# Mutating a minibinder against an actinomycete N-acetyltransferase

The target is an N-acetyltransferase from Actinomycetes.

Target sequence: MRVKRLGEDDWRQLRDIRLRSLTEDHPVLASLEREQGFKESHWRMRLRGSPWFVATHNRRTVGLMSVIQEPGTPADERHVVGLWVAPEMRGKGVGESLLGAAADEALSDGAVRLTSWLLDGDHPAQDVLEAAGFTPSGVRMPVPRDRSLTEERWTRELGA

Starting binder sequence: MSDEEHEEELRGLNAKEANKKIAETVTAMAKALPKKEFEKAVKRYKKVIERVFGKDDKDLVDFLEELIDIARARLVEEMQ

Here is the predicted structure of the unmutated complex.
């Protein structure tokens, strides 16, 4: 199992794993129907606009993650989005490896803190965040697209 | 900051640079403005993005506006 940063020419790999993640898990901030309609140029734009990382195992893509500067947050923070691990690879350190790459990317950008949203009740995701050194921040809010759900912002301090 | 000043900050930026600048700008708007004025400022800022990038790169405009819409939704929630 290896983690690598995608280049723009890897847009098919990004598209395929992203659409699989939306088909198998329905993240509350994304829509499978909308993203199924994206053309090559849109996927290339995502790769130009933000760093994307994949995990590969036996030549198959089994995990995905990106790191962004989330608007509304301090400039020395970076935020994990799109984190997904294929069910057959869960519990094997893939999520933790992806979060390690997120931390390295954040440090290279000069950030001192990495954040992620955790959906209330998602115990497997909580276990991954804890293993990767995240702790709950206590900041909780309704999910913007589904106010019946609550998420908590988790943080990891990045050492100097 | 005026629309013209925002246009100048965005002119010539690639996707990664624009993403970062927009995150900084929307953050500043959220800190400086009450909810109603924030939503108006974001709306005006999206039109600036369309003017700067829209003739040459519709995918960039779509990408940047998607980020803004997610951020706006979370920031408005925090203002409640």
């Amino acid at each position: 199992m290896r983690v690598k940063r995608l280049g723009e020419d890897d847009w098919r790999q990004l598209r395929d794993i992203r659409l699989r993640s939306l088909t198998e898990d329905h993240p509350v901030l994304a829509s499978l129907e909308r993203e199924q309609g994206f053309k090559e140029s849109h996927w290339r734009m995502r790769l130009r606009g933000s760093p994307w990382f994949v995990a590969t195992h036996n030549r198959r893509t089994v995990g995905l993650m990106s790191v962004i500067q989330e608007p509304g947050t301090p400039a020395d923070e970076r935020h994990v989005v799109g984190l997904w691990v294929a069910p057959e690879m869960r519990g094997k350190g893939v999520g933790e490896s992806l979060l390690g790459a997120a931390a390295d990317e954040a440090l290279s950008d000069g950030a001192v803190r990495l954040t992620s949203w955790l959906l209330d009740g998602d115990h497997p995701a909580q276990d991954v965040l804890e293993a990767a050194g995240f702790t709950p921040s206590g900041v909780r809010m309704p999910v913007p697209r589904d106010r019946s759900l609550t998420e908590e912002r988790w943080t990891r301090e990045l050492g100097a | 900051m005026s629309d013209e000043e925002h246009e100048e900050e965005l002119r010539g930026l690639n996707a990664k640079e624009a993403n970062k600048k927009i995150a900084e700008t929307v953050t500043a708007m959220a800190k400086a403005l009450p909810k109603k004025e924030f939503e108006k400022a974001v709306k005006r800022y999206k039109k600036v993005i369309e003017r700067v990038f829209g003739k040459d790169d519709k995918d960039l405009v779509d990408f940047l506006e998607e980020l803004i819409d997610i951020a706006r939704a979370r920031l408005v929630e925090e203002m409640q």

Every structure and every effect on binding described here comes from computation, not from experiment.

## p.Pro34Ser

What happens when a loop proline in the starting binder, the current lead, becomes serine? The variant comes out far behind in the prediction, with no reliable placement on the target. Pro34 has no stable target contact, so contacts do not explain this. Proline's rigidity may help set the binder's fold.

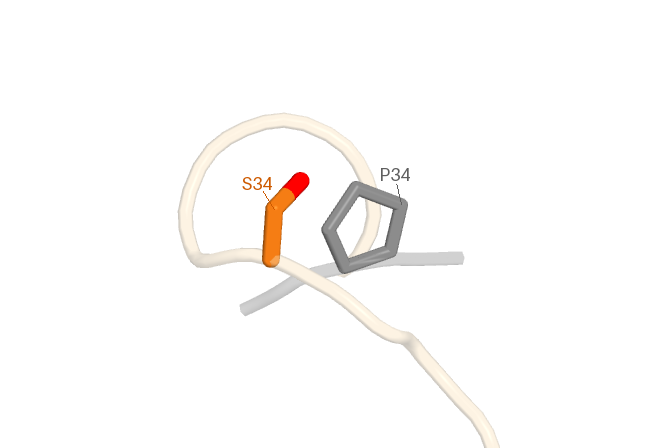
p.Pro34Ser laid onto the lead's pose, with the old side chain gray and the new one orange; target residues, blue in other close-ups, are too distant to appear. Here and below, any dashes link polar atoms that lie close in one sampled model; only those that persist from model to model count as bonds in the text.

## p.Ala15Leu, p.Leu60Asn and p.Glu77Asp

How does the binder respond to one mutation in helix 2 and two in helix 4? Together they are predicted to weaken binding greatly, and the pose becomes uncertain. In the lead, Ala15 rests against target Arg48, Leu60 against target Met45, and Glu77 forms a salt bridge with target Arg147. Added bulk, lost hydrophobicity or a shorter acid could each be responsible.

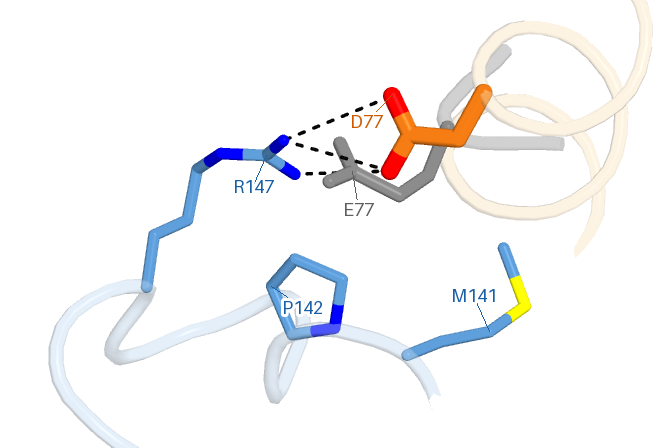
p.Glu77Asp with target Met141, Pro142 and Arg147.

## p.Lys20Glu

Does reversing a charge on helix 2 matter? The variant ranks about the same and is not kept. Lysine and glutamate both only graze target Gln69. Elsewhere, binder Asp59 gains contact with target Met45 and two like-charge approaches disappear, without net benefit.

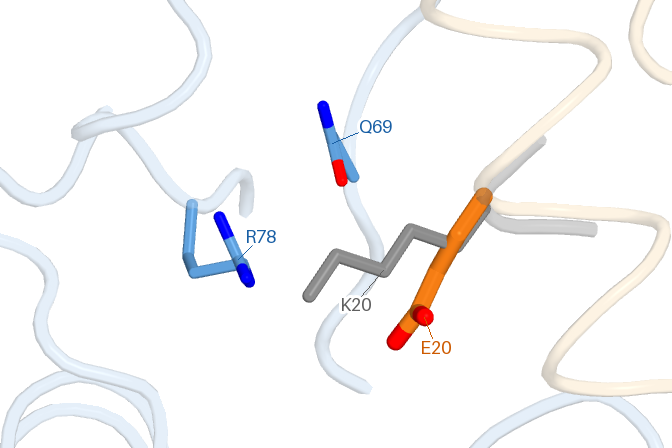
p.Lys20Glu with target Gln69 and Arg78.

## p.Gln80Glu

What does an acid do at the binder's C-terminus? Predicted binding is essentially unchanged, and the lead stays. Neither side chain holds a steady contact with the target, so the new charge probably has little to act on.

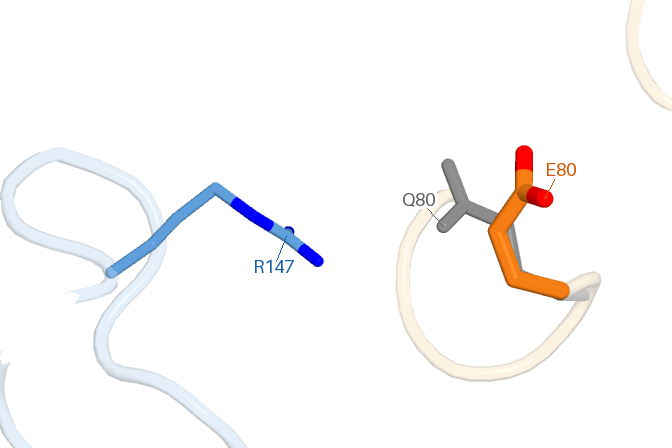
p.Gln80Glu with target Arg147.

## p.Glu78Trp

What about a large aromatic near the end of helix 4? It comes out level in the prediction and is set aside. Binder Glu78 lies against target Met141, while tryptophan also reaches target Trp117 and Val139. This hydrophobic patch accommodates the ring, but covering more surface does not automatically improve a design.

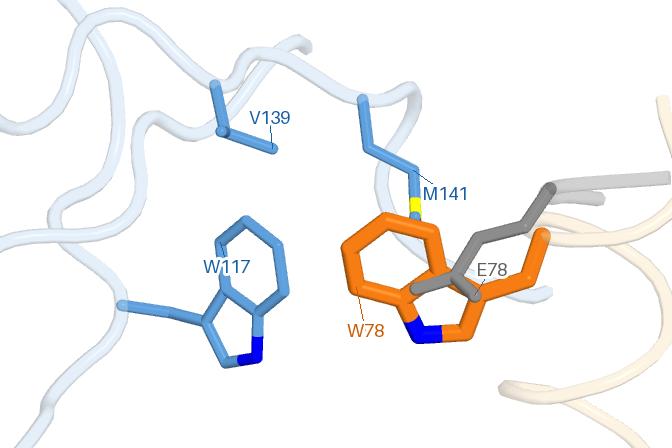
p.Glu78Trp with target Trp117, Val139 and Met141.

## p.Arg74Tyr

Can tyrosine stand in for this helix 4 arginine? The variant ranks far worse and has no dependable docking position. Binder Arg74 forms salt bridges with target Glu70 and Glu151 while lying against Trp117, Met141 and Pro144. The site appears to need both a long side chain and a positive tip, and tyrosine cannot supply the charge.

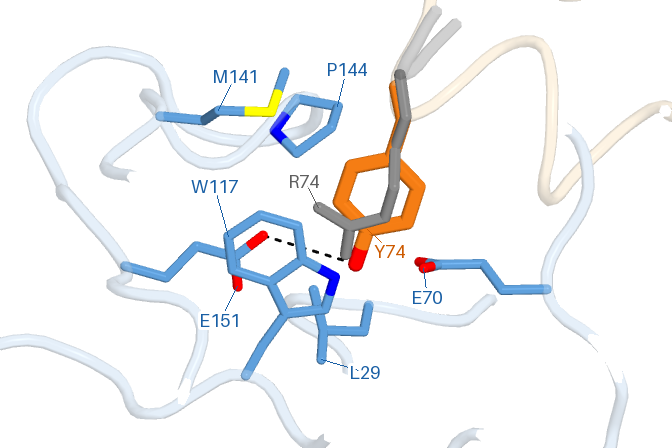
p.Arg74Tyr with target Leu29, Glu70, Trp117, Met141, Pro144 and Glu151.

## p.Val26Tyr, p.Ala71Leu and p.Gln80Val

How do two larger side chains and a nonpolar terminus fare? The combination is predicted to weaken binding. Binder positions 26 and 80 lack stable target contacts before and after, and Leu71 meets target Pro71 as alanine does. However, the binder shifts, losing the contact of Ala15 with target Arg48 and the hydrogen bond from Asn19 to the target's Gly49 backbone. Extra bulk may displace it, though no single mutation can be blamed.

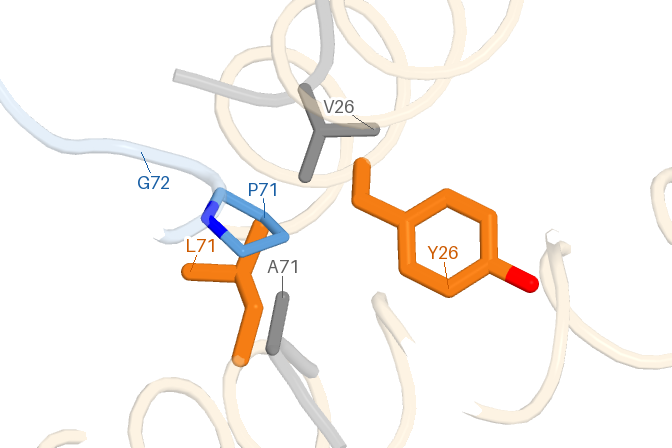
p.Ala71Leu and p.Val26Tyr with target Pro71 and Gly72.

## p.Leu75Ala

What follows from trimming this helix 4 leucine? The variant falls behind in the prediction. Binder Leu75 brushes target Pro71 and Gly72, a touch that alanine loses, although binder Asp59 gains contact with target Met45. Leucine may help seat the target loop or support the binder's own helices.

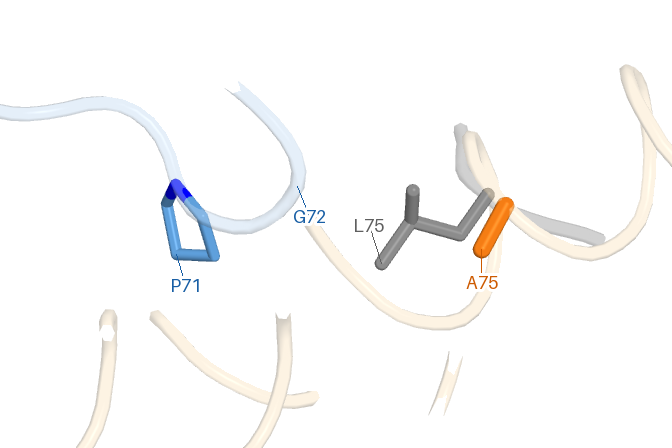
p.Leu75Ala with target Pro71 and Gly72.

## p.Val26Ser, p.Leu60Ile and p.Leu75Phe

What if three aliphatic residues change at once? Predicted binding weakens sharply, and no convincing complex forms. In the lead, Val26 has no steady target contact, Leu60 meets target Met45, and Leu75 skims target Pro71 and Gly72. Serine adds polarity, isoleucine moves a branch and phenylalanine adds volume. Any of these could disturb the fold or the fit.

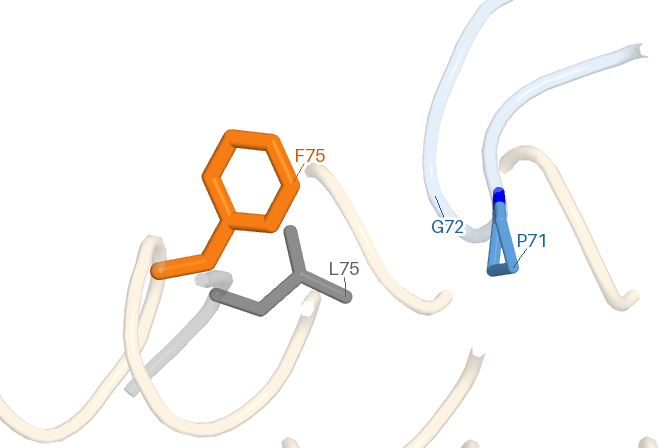
p.Leu75Phe with target Pro71 and Gly72.

## p.Asn19Asp

Does swapping an amide for an acid on helix 2 make a difference? The variant ranks far worse, with its placement unresolved. Binder Asn19 hydrogen-bonds to the target's Gly49 backbone and to Ser50. Aspartate has nearly the same shape, but its side chain cannot donate a hydrogen bond and may be costly to bury.

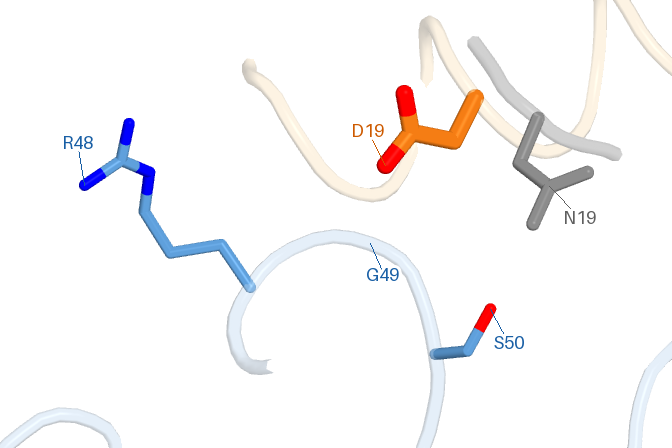
p.Asn19Asp laid onto the lead's pose, with target Arg48, Gly49 and Ser50.

## p.Asp59Thr, p.Phe63His and p.Glu77Phe

What do these three mutations along helix 4 do? They come out behind in the prediction. Thr59 keeps aspartate's hydrogen bond to target Ser41 and lies against His42 and Met45. Binder Phe63 covers target Met45, Arg46 and Gly49, whereas the smaller, more polar histidine retains only Met45. Phe77 trades the salt bridge with target Arg147 for packing on Met141 and Pro142. Reduced coverage at position 63 is a plausible cause, but it is not tested alone.

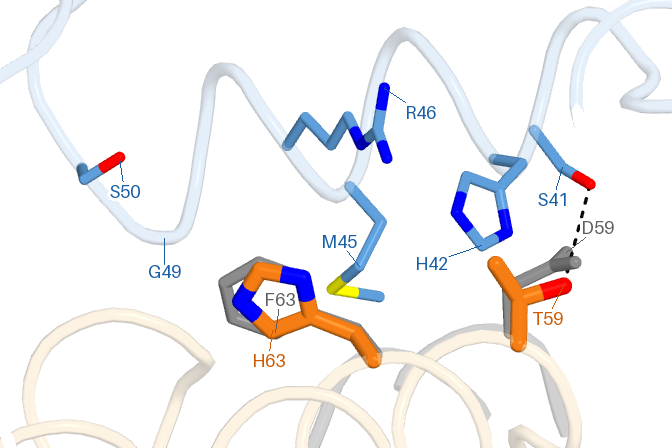
p.Asp59Thr and p.Phe63His with target Ser41, His42, Met45, Arg46, Gly49 and Ser50.

## p.Glu77Ile

How does a nonpolar residue at position 77 fare by itself? Its rank hardly moves, so the lead is retained. Isoleucine gives up glutamate's salt bridge with target Arg147 and nestles against Met141, Pro142, Pro144 and Arg147. Hydrophobic contact seems to compensate for the lost charge pair.

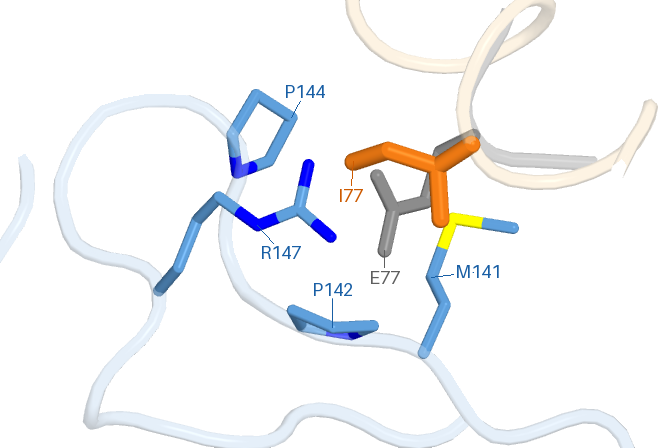
p.Glu77Ile with target Met141, Pro142, Pro144 and Arg147.

## p.Ala73Val

What does a slightly larger side chain do here in helix 4? Predicted binding holds steady, and the mutation is not adopted. Valine sits against target Pro144 just as alanine does, and binder Asp59 picks up target Met45. There appears to be room for the extra methyl groups, but little reward.

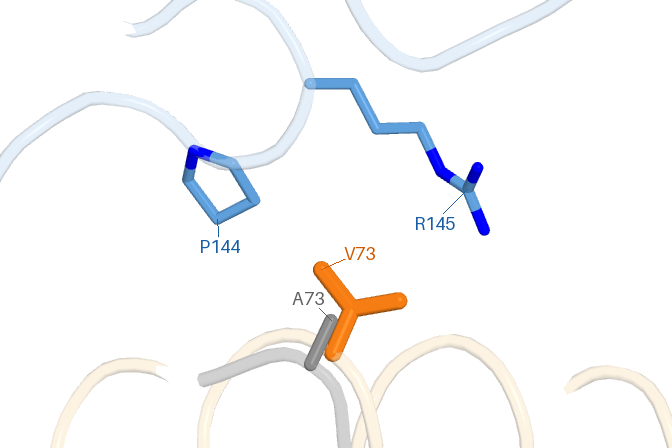
p.Ala73Val with target Pro144 and Arg145.

## p.Glu66Arg

What happens when this helix 4 acid becomes a base? The reversal is predicted to weaken binding severely, leaving no trustworthy pose. Binder Glu66 forms salt bridges with target Arg34 and Arg46. Arginine likely turns that attraction into repulsion, outweighing any relief from removing an acid near target Glu35.

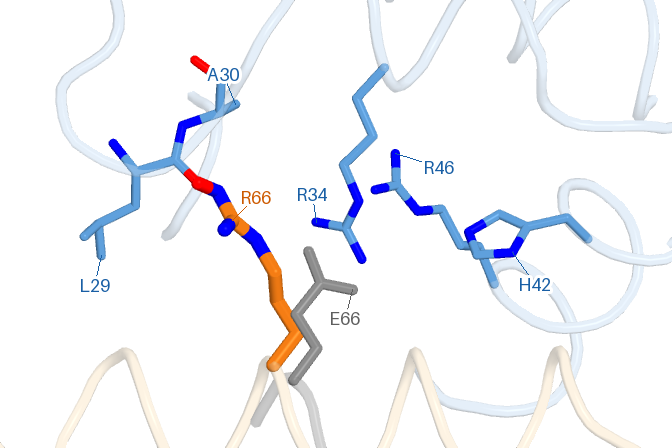
p.Glu66Arg with target Leu29, Ala30, Arg34, His42 and Arg46.

## p.Phe63Trp

What does a larger ring do at position 63? It is predicted to strengthen binding greatly, and the variant becomes the current lead. Tryptophan covers the same target residues as phenylalanine: Met45, Arg46 and Gly49.

The new contacts arise on binder helix 2. Lys16 leaves target Arg5 and pairs with Asp109, Asn19 switches its backbone hydrogen bond from target Gly49 to Gln69, and Thr27 gains one to the backbone of target Thr73. The broader ring may fill its site more fully and adjust how the whole binder sits.

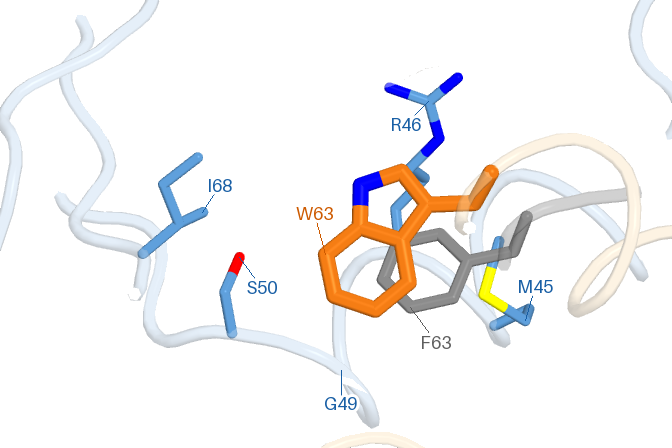
p.Phe63Trp with target Met45, Arg46, Gly49, Ser50 and Ile68.

## p.Lys16Arg

With Trp63 in place, does the type of base at position 16 matter? Arginine comes out ahead in the prediction and is carried forward. Lysine pairs only with target Asp109, while arginine bridges to Glu105 and Asp109 and rests on Pro51. Its wide guanidinium group probably suits the neighbouring acids, despite approaching target Arg5. Binder Lys20 also gains a salt bridge with Asp109, while nearing target Arg78.

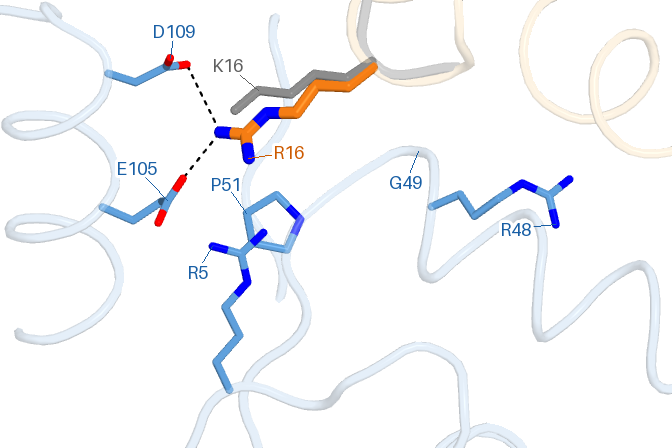
p.Lys16Arg with target Arg5, Arg48, Gly49, Pro51, Glu105 and Asp109.

## p.Ala30Phe, p.Trp63Ile and p.Glu77Tyr

What if two rings are added and the tryptophan is removed? The variant ranks better and becomes the current lead. Phe30, on helix 2, lightly touches target Gly72, where alanine has no steady contact. Ile63 keeps target Met45 and Arg46 but exchanges Gly49 for His42. Tyr77 preserves the packing this lead's glutamate has on target Met141 and Pro142, without the Arg147 salt bridge.

Elsewhere, binder Asn19 returns from target Gln69 to the Gly49 backbone, Asp59 settles against target Ser41, Ile70 meets target Arg145, and Arg16 leaves target Pro51. The gain belongs to the three mutations together, so it does not show that isoleucine beats tryptophan.

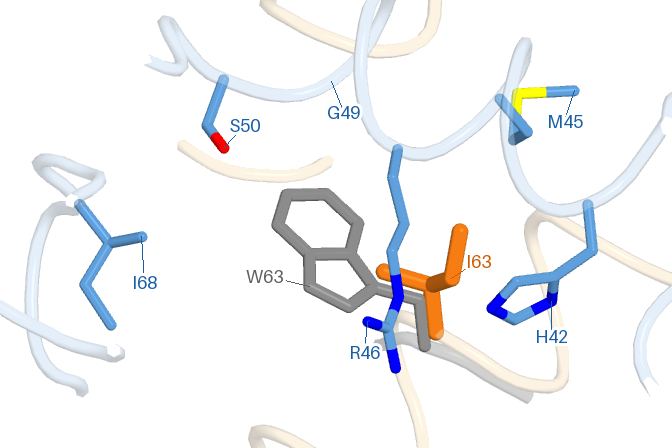
p.Trp63Ile with target His42, Met45, Arg46, Gly49, Ser50 and Ile68.

## The resulting design

The best design carries p.Lys16Arg, p.Ala30Phe, p.Trp63Ile (originally Phe63) and p.Glu77Tyr. It ranks far better than the starting binder, and its interface is predicted with confidence.

Final binder sequence: MSDEEHEEELRGLNAREANKKIAETVTAMFKALPKKEFEKAVKRYKKVIERVFGKDDKDLVDILEELIDIARARLVYEMQ

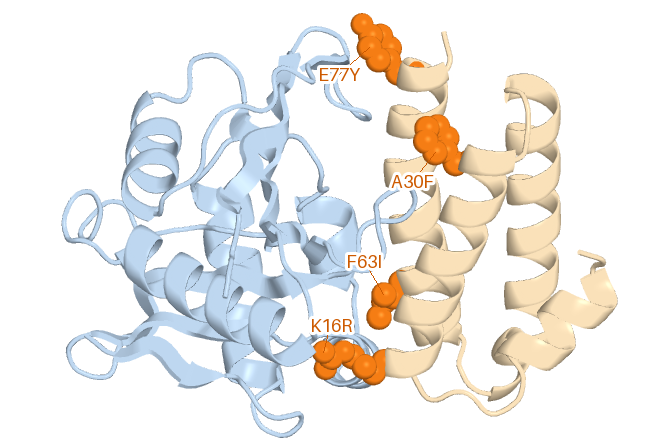
The final complex, with the target pale blue, the binder pale orange and side chains that differ from the start as orange spheres.

## What this target wants from a binder

The predictions favor matched charges at three binder positions: Arg74 against target Glu70 and Glu151, Arg16 against target Glu105 and Asp109, and Glu66 among the target's arginines (Arg34 and Arg145 in the final design). At position 19 they favor a neutral amide that can hydrogen-bond to the target backbone.

They also favor hydrophobic cover for the target helix around Met45, supplied by binder Leu60 and position 63. Tryptophan at 63 gives a large predicted gain alone, and isoleucine works alongside Phe30 and Tyr77. The target's Pro71–Gly72 loop is met by binder Ala23, Thr27, Ala71 and Leu75, with Thr27 bonding to its backbone. Position 77, beside target Met141 and Pro142, accepts either glutamate or a hydrophobic side chain.

The predictions argue against tyrosine at binder position 74, a positive charge at 66, an acid at 19, alanine at 75, and serine in place of Pro34, even though that proline makes no steady target contact. Histidine at 63 and extra bulk near the target's Pro71 loop also appear in losing variants, but only in combination with other mutations. The single mutations tried at binder positions 20, 73, 77, 78 and 80 leave predicted binding about where it was.